# Exploring minibinder mutations against a Clostridium nucleotide pyrophosphohydrolase

The target is a nucleotide pyrophosphohydrolase from an unclassified Clostridium, possibly just one domain of it.

Target sequence: MLGDAIDKLAEYGDETYWRHYVKSSASDLVHLLSKTKEEKKSGKILESADRENFVELLADLIISADALSVSCGLDDSVSKEIKIRLKNI

Starting minibinder: SLKKALDDLIAVFAKVRRVHLRMELKAIKEGDDAKLKKVFKHLKKVFAEVDAAQKKIKALGPSKEAEKAAEAMTKKLEKILKELEAAD

A model of the two together, with the target as the first chain:
């Protein structure tokens, strides 16, 4: 859980809003990764502009996914699952 | 090209979403629930417009018409982005 701000986002946005936001953000990230796949061949993983855009898309995805999990009432279950997977390392 | 037009649309829509999220978080910090509700309502409307445009573009297939539709939606989003940034 990323704090009280996420609870407010989930309250005002509802599940339908955050499903759409996550879907759009994830699609943009997939598009960027597909574009940069061929550039990795040269040993240049990310250009400066692509790196900044990647950071922003990841942040958007993380925030929106957390808001979605709260709006679905799944945030506790998601947190427990993450802890389980990390403990088994 | 249609690919270029779609890439431009995707990029500007991502910027619009980020500005809206920033405005939502600011309204939460300030305790301005009326503004928070207003910003959420606005982005819901923008999502509906983009979704409709994307469906139209898909139905047209690879064509000059699809390219023009993508460019038109991009121009709308650029105007929205400029207005949002000015109000911020």
């Amino acid at each position: 859980m990323l704090g009280d701000a996420i609870d407010k986002l989930a309250e005002y946005g509802d599940e339908t809003y955050w499903r759409h936001y996550v879907k759009s953000s994830a699609s943009d990230l997939v598009h960027l990764l597909s574009k940069t796949k061929e550039e990795k061949k040269s040993g240049k993983i990310l250009e400066s502009a692509d790196r900044e855009n990647f950071v922003e898309l990841l942040a958007d995805l993380i925030i929106s996914a957390d808001a979605l999990s709260v709006s679905c009432g799944l945030d506790d279950s998601v947190s427990k699952e993450i802890k389980i997977r990390l403990k088994n390392i | 090209s249609l690919k270029k037009a779609l890439d431009d649309l995707i990029a500007v829509f991502a910027k619009v979403r980020r500005v809206h999220l920033r405005m939502e978080l600011k309204a939460i910090k300030e305790g301005d629930d009326a503004k928070l509700k207003k910003v959420f309502k606005h982005l819901k409307k923008v999502f509906a417009e983009v979704d409709a445009a994307q469906k139209k573009i898909k139905a047209l297939g690879p064509s000059k018409e699809a390219e023009k539709a993508a460019e038109a939606m991009t121009k709308k989003l650029e105007k929205i982005l400029k207005e949002l940034e000015a109000a911020d």

All structures and binding effects here, however plausible, are computed predictions rather than measurements.

## 1. What does an aromatic ring do at position 36?

Leu36→Phe enlarges a residue in the binder's second helix that rests against target Tyr12. Predicted binding is reduced. The ring additionally reaches target Lys8 and Leu9, but binder Phe40 loses target Leu9 and binder Lys44 loses its salt bridge to target Asp14. The extra bulk may displace its neighbors.

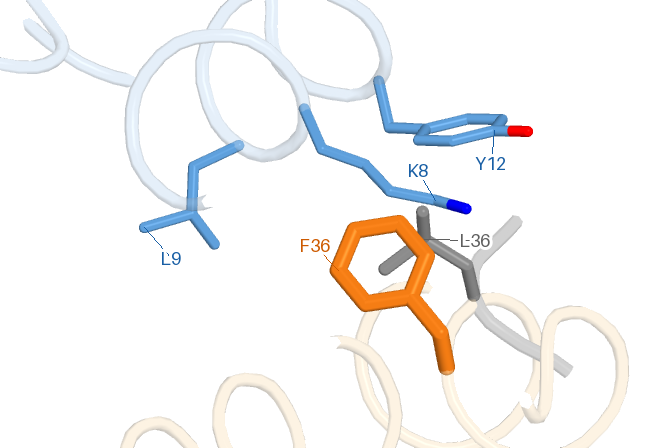
Leu36→Phe beside target Lys8, Leu9 and Tyr12, with the old side chain gray, the new one orange and target residues blue. Throughout, dashed lines are the polar contacts of just the one model drawn; some don't hold up in repeat predictions, and the text doesn't count them.

## 2. Arginine or histidine at position 18?

Arg18→His, in the first helix, replaces a salt bridge partner of target Glu56. The design is predicted to bind more tightly and becomes the best design so far. Histidine still touches target Glu56 and hydrogen bonds to target Asp60, which binder Leu21 now contacts too. A compact polar ring probably fits this acidic patch well.

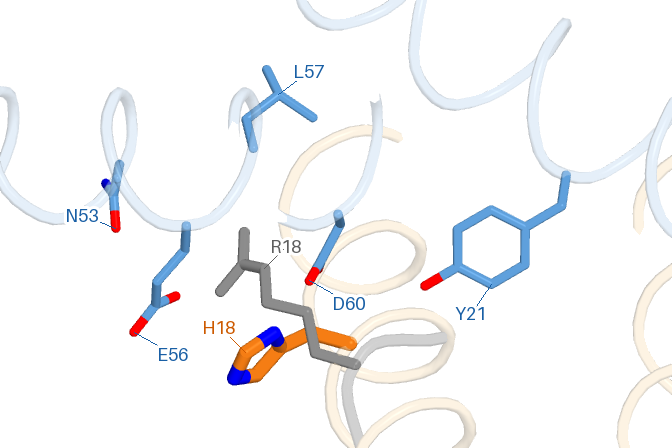
Arg18→His near target Glu56 and Asp60.

## 3. What happens when both helices change together?

His18→Lys/Ile28→Gln/Phe40→Trp alters the contact with target Glu56 and Asp60, the packing on target Lys8 and Leu9, and a ring nestled among target Leu9, Tyr12, Gly13, Tyr17 and Trp18. The calculation strongly disfavors it. No reliable complex emerges, so the responsible mutation cannot be identified.

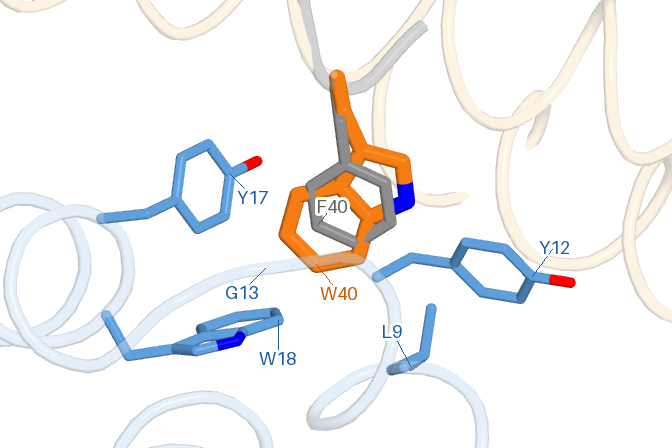
Phe40→Trp with target Leu9, Tyr12, Gly13, Tyr17 and Trp18.

## 4. Does side-chain length matter at position 25?

Leu25→Val shortens a first-helix residue that leans on target Leu9. This is predicted to weaken binding. Valine makes no lasting contact with the target, probably because it is too short to reach.

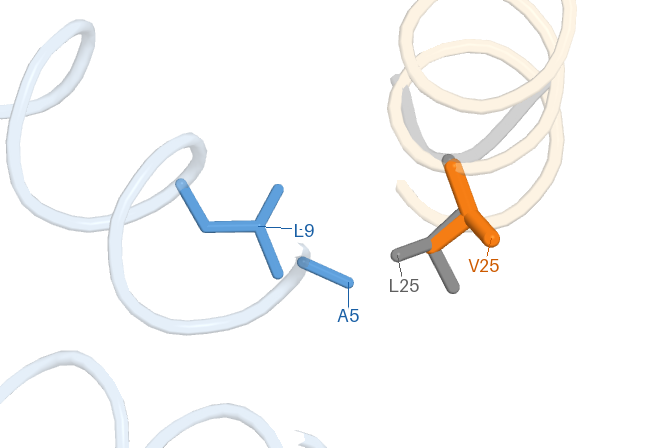
Leu25→Val near target Ala5 and Leu9.

## 5. Polar or hydrophobic at position 24?

Glu24→Met removes a first-helix hydrogen bond to target Tyr17. Predicted binding is greatly reduced. Methionine settles against target Leu9 instead, while binder Leu43 loses target Tyr17 and binder His18 loses its hydrogen bond to target Asp60. Glutamate likely satisfies the tyrosine's hydroxyl in a way methionine cannot.

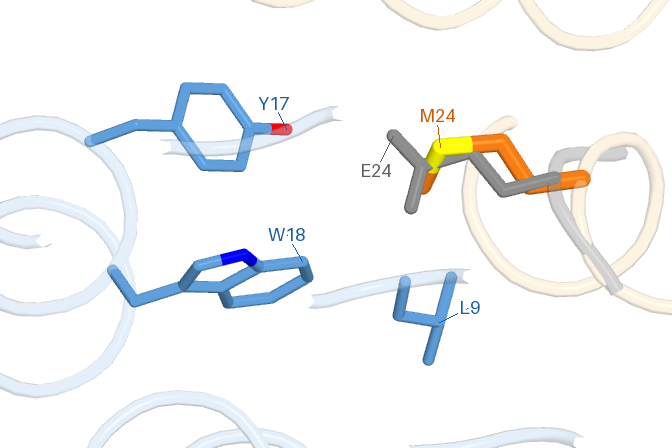
Glu24→Met among target Leu9, Tyr17 and Trp18.

## 6. What do a proline and two glutamates do in the second helix?

In Asp33→Pro/Asp51→Glu/Lys56→Glu, only binder Asp33 starts with steady contacts: a salt bridge to target Lys8 and a hydrogen bond to target Tyr12. Predicted binding is essentially unchanged, and the mutations are not kept. Proline retains only packing on target Tyr12, binder Glu51 grazes target His20, and binder Glu56 stays clear. The lost polar bonds may be too exposed to matter much.

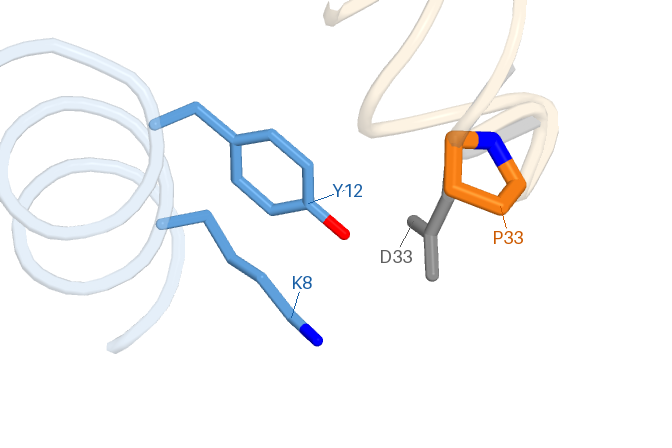
Asp33→Pro beside target Lys8 and Tyr12.

## 7. How does a positive charge fare at position 10?

Ile10→Arg changes a first-helix residue lying against target His31. The calculation shows no clear difference, so design 2 remains the best design so far. Arginine only brushes target Asp28 and His31, apparently too loosely to profit from its charge.

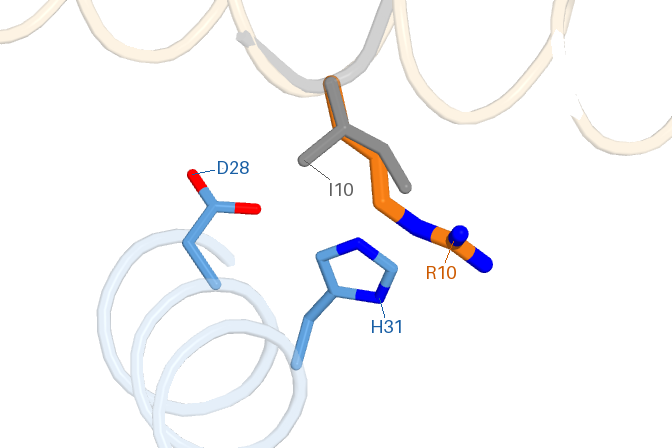
Ile10→Arg near target Asp28 and His31.

## 8. Which kind of ring suits position 18?

His18→Phe replaces the binder's hydrogen bond donor to target Asp60. The result is inferior by the score. Phenylalanine touches target Glu56, Leu57 and Asp60 but cannot hydrogen bond, and binder Leu21 loses target Tyr21 and Asp60. These carboxylates seem to prefer a polar partner.

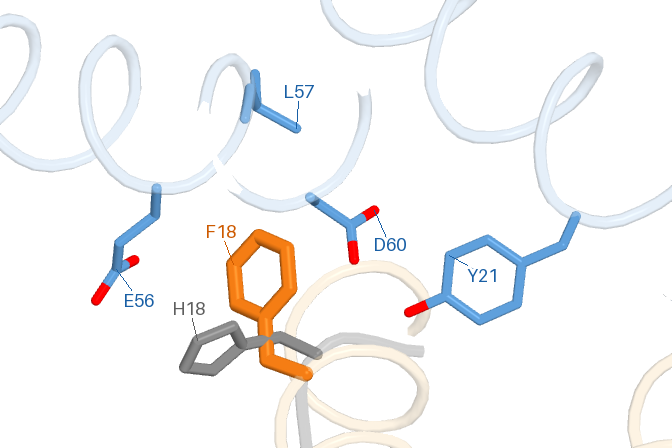
His18→Phe with target Glu56, Leu57 and Asp60.

## 9. How do two earlier mutations behave alongside an alanine?

Ile10→Arg/His20→Ala/Asp51→Glu replaces the isoleucine on target His31 and two binder residues with no steady target contact. Predicted binding is improved, making this the best design so far, with all three mutations carried forward.

Binder Arg10 now packs against target Asp28 and hydrogen bonds to target His31, although binder Asp7 loses its own bond there. Binder Ala20 skims target Tyr17, Glu51 meets target His20, and the binder's Phe13 gains target His20 and Ser24. The smaller alanine may let the helices settle differently, but it is never tested alone, so the credit belongs to the combination.

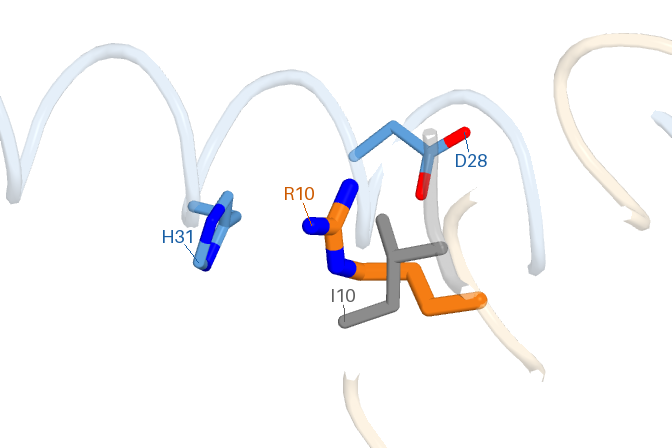
Ile10→Arg with target Asp28 and His31.

## 10. What if hydrophobic bulk is redistributed?

Leu21→Ala/Glu24→Met/Leu43→Phe changes a leucine set among target Leu9, Tyr21, Asp60 and Ile63, the hydrogen bond to target Tyr17, and a light touch on that same tyrosine. The design is predicted to bind much more weakly. Alanine hardly reaches the target, methionine again turns to target Leu9, and phenylalanine adds little. Glu24→Met was costly alone, and the space left by leucine may add to the loss.

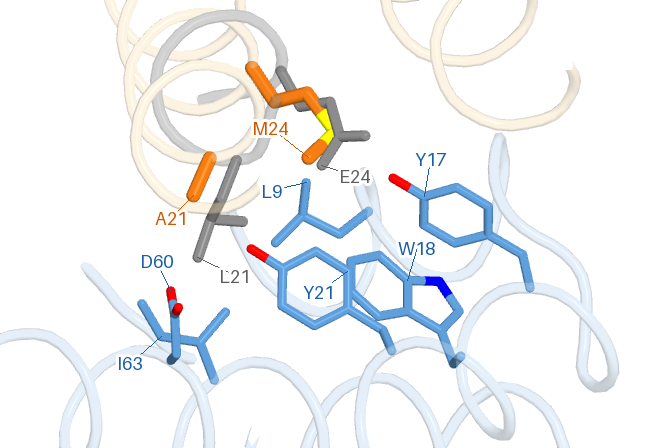
Leu21→Ala/Glu24→Met near target Leu9, Tyr17, Tyr21, Asp60 and Ile63.

## 11. What do extra polar groups do in the first helix?

Phe13→Tyr/Ala14→Ser/His18→Arg changes residues touching target His20 and Ser24, Asp28 (faintly), and Glu56 and Asp60, respectively. Predicted binding is about the same, and design 9 stays. Tyrosine hydrogen bonds to target His20, serine to target Asp28, and arginine forms salt bridges with both target Glu56 and Asp60. However, binder Phe47, Val50 and Gln54 lose interactions with target His20, so gains and losses may cancel.

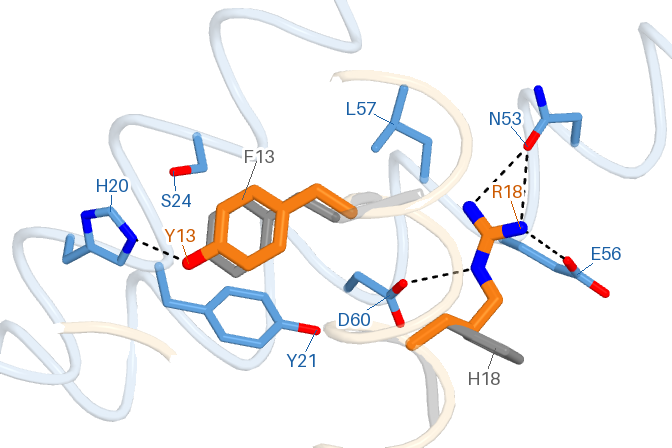
His18→Arg/Phe13→Tyr with target His20, Ser24, Glu56 and Asp60.

## 12. What if polar and nonpolar characters are swapped?

Arg17→Leu/Leu21→Gln/Glu51→Val removes an arginine that hydrogen bonds through a backbone group to target Tyr21 and pairs with target Asp28. It also replaces the leucine on target Leu9 and Ile63 and the glutamate on target His20. This design is far inferior by the score and yields no trustworthy binding mode. Losing a salt bridge while making a hydrophobic contact polar could explain it, though the effects cannot be separated.

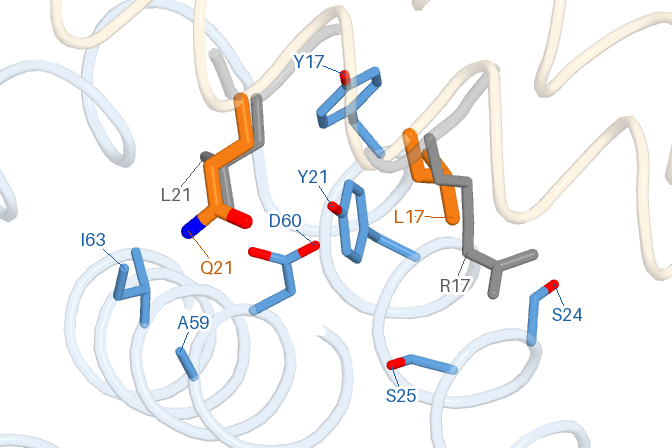
Leu21→Gln/Arg17→Leu laid onto the earlier design's pose, near target Tyr21, Ser24, Asp60 and Ile63.

## 13. How does the interface respond to new acids and an isoleucine?

Arg17→Glu/Phe40→Ile/Leu43→Glu changes the partner of target Asp28, the ring spanning target Leu9 to Trp18, and a marginal contact with target Tyr17. Predicted binding drops sharply. Binder Glu17 hydrogen bonds to target Ser24 but sits near the like charge of target Asp28. Isoleucine misses target Leu9 and Trp18, while binder Glu43 touches target Tyr17. Repulsion and thinner packing are both plausible causes.

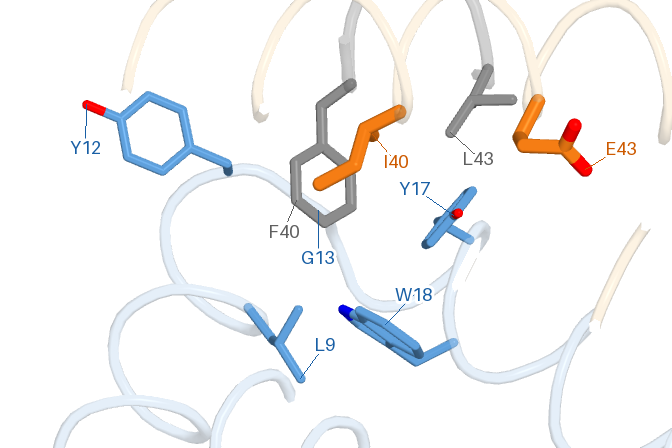
Phe40→Ile/Leu43→Glu with target Leu9, Tyr12, Tyr17 and Trp18.

## 14. How much do three hydrophobic residues contribute?

Phe13→Leu/Leu21→Asn/Phe47→Thr alters the ring on target His20 and Ser24, the leucine on target Leu9 and Ile63, and the ring on target Tyr17, His20 and Tyr21. The calculation disfavors it heavily and finds no dependable docked arrangement. Too much nonpolar surface is probably lost, though no single mutation can be blamed.

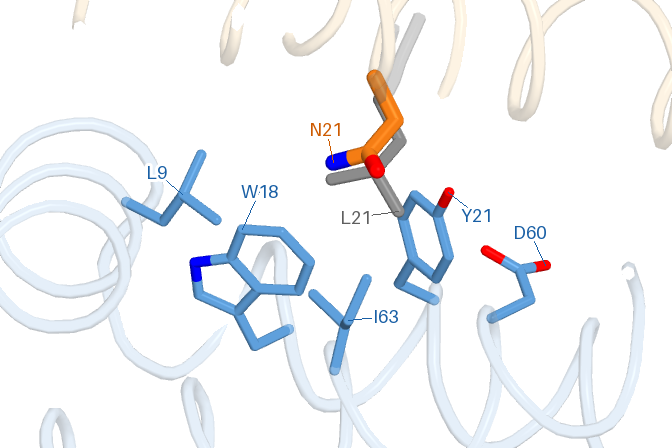
Leu21→Asn among target Leu9, Trp18, Tyr21, Asp60 and Ile63.

## 15. What about moving an arginine and adding a hydroxyl?

Arg17→Gln/His18→Arg/Phe40→Tyr changes the binder's links to target Asp28, to target Glu56 and Asp60, and to the patch around target Gly13. It is predicted to weaken binding greatly. Glutamine hydrogen bonds to target Ser24 but drops the salt bridge. Arginine pairs with target Glu56 and Asp60, and tyrosine hydrogen bonds to the backbone of target Leu9. Since His18→Arg was tolerated in design 11, the other two mutations are likelier causes.

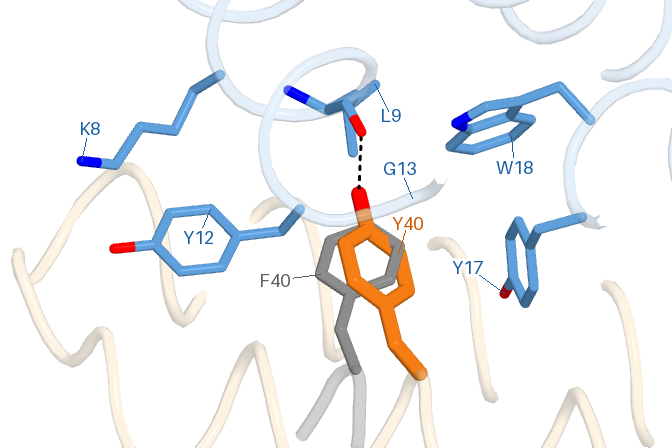
Phe40→Tyr with target Leu9, Tyr12, Gly13, Tyr17 and Trp18.

## 16. Does the N-terminal residue matter?

Ser1→Gly trims a binder loop residue with no persistent target contact. Predicted binding is unchanged, and the mutation is not kept. Glycine also stays away from the target, which likely explains the result.

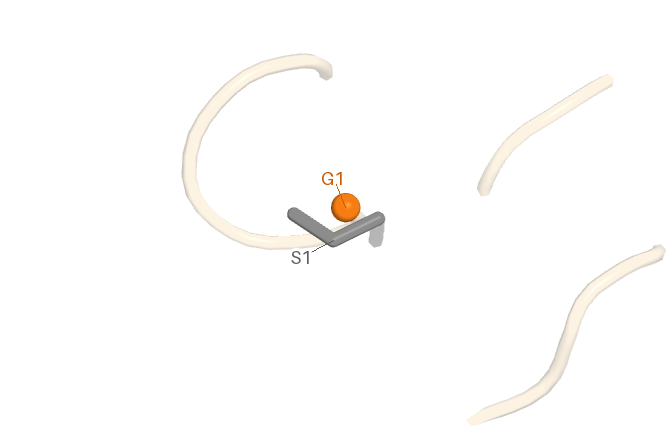
Ser1→Gly, with no target residue close enough to draw.

## 17. What does a charge reversal do at position 56?

The binder's Lys56→Glu affects a second-helix residue outside the interface. The calculation is essentially indifferent, so design 9 stays. The glutamate also finds no target partner, and although binder His18 gains a hydrogen bond to the target's own Glu56, this brings no evident benefit.

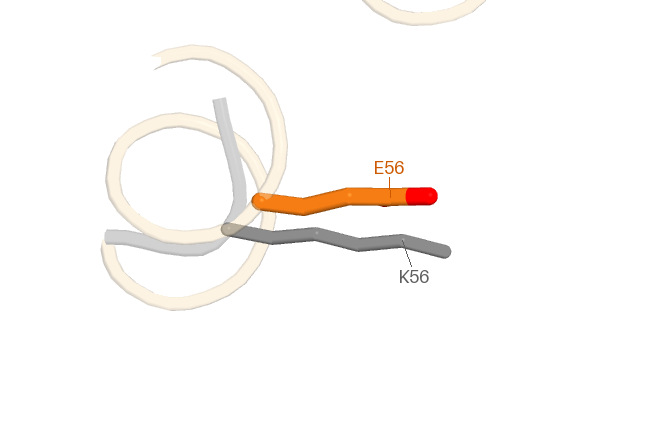
Lys56→Glu, with no target residue near enough to show.

## 18. What does the hydroxyl at position 40 do alone?

Phe40→Tyr modifies only the second-helix ring that contacts target Leu9, Tyr12, Gly13, Tyr17 and Trp18. The design is predicted to bind more weakly. Tyrosine loses target Leu9 and Trp18, and binder Lys44 loses its hydrogen bond to the backbone of target Tyr12. This largely nonpolar site seems to accommodate a hydroxyl poorly. The drop is smaller than in design 15, hinting that Arg17→Gln also hurt there.

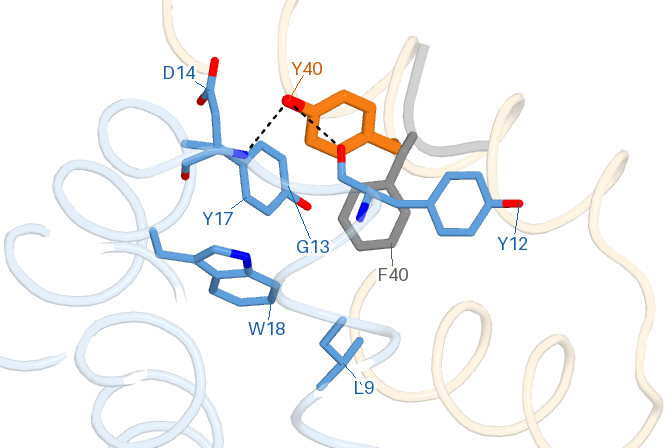
Phe40→Tyr beside target Leu9, Tyr12, Gly13, Tyr17 and Trp18.

## What does this target want from a binder?

Design 9 is the best overall, carrying Ile10→Arg/Arg18→His/His20→Ala/Asp51→Glu. It is far superior to the start by the score, and its interface is confidently predicted.

Final sequence: SLKKALDDLRAVFAKVRHVALRMELKAIKEGDDAKLKKVFKHLKKVFAEVEAAQKKIKALGPSKEAEKAAEAMTKKLEKILKELEAAD

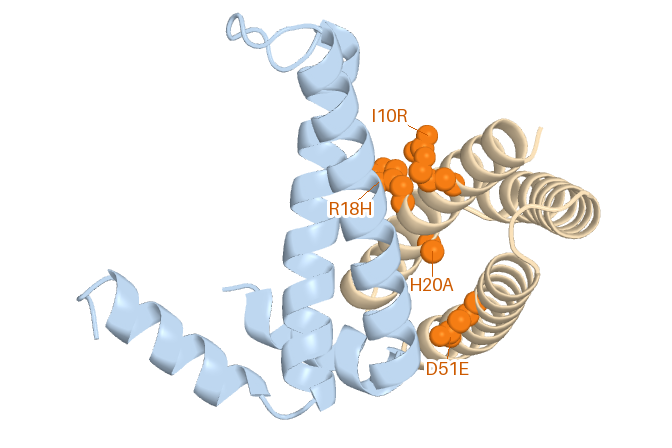
The final complex, with the target pale blue, the binder pale orange and side chains that differ from the start as orange spheres.

The predictions favor closely fitted hydrophobic residues on the target surface around Leu9, Tyr12 and Tyr17. Binder Phe40, Leu25 and Leu36 each do better than the lone substitute tried. Binder Leu21, reaching target Ile63, and Phe47, against target His20 and Tyr21, also look important, though they change only alongside other mutations.

Around that packing, the calculations favor specific polar partners: binder Glu24 for target Tyr17, binder His18 for target Asp60 and, on evidence from combined mutations, binder Arg17 for target Asp28. Binder Arg10, Ala20 and Glu51 are favored as a set, while binder positions 1, 33 and 56 appear tolerant.

The predictions argue against enlarging binder Leu36, shortening Leu25, adding a hydroxyl to Phe40, making positions 18 or 24 nonpolar, and probably placing an acid beside target Asp28. New hydrogen bonds bring no predicted gain here when established contacts are lost along the way.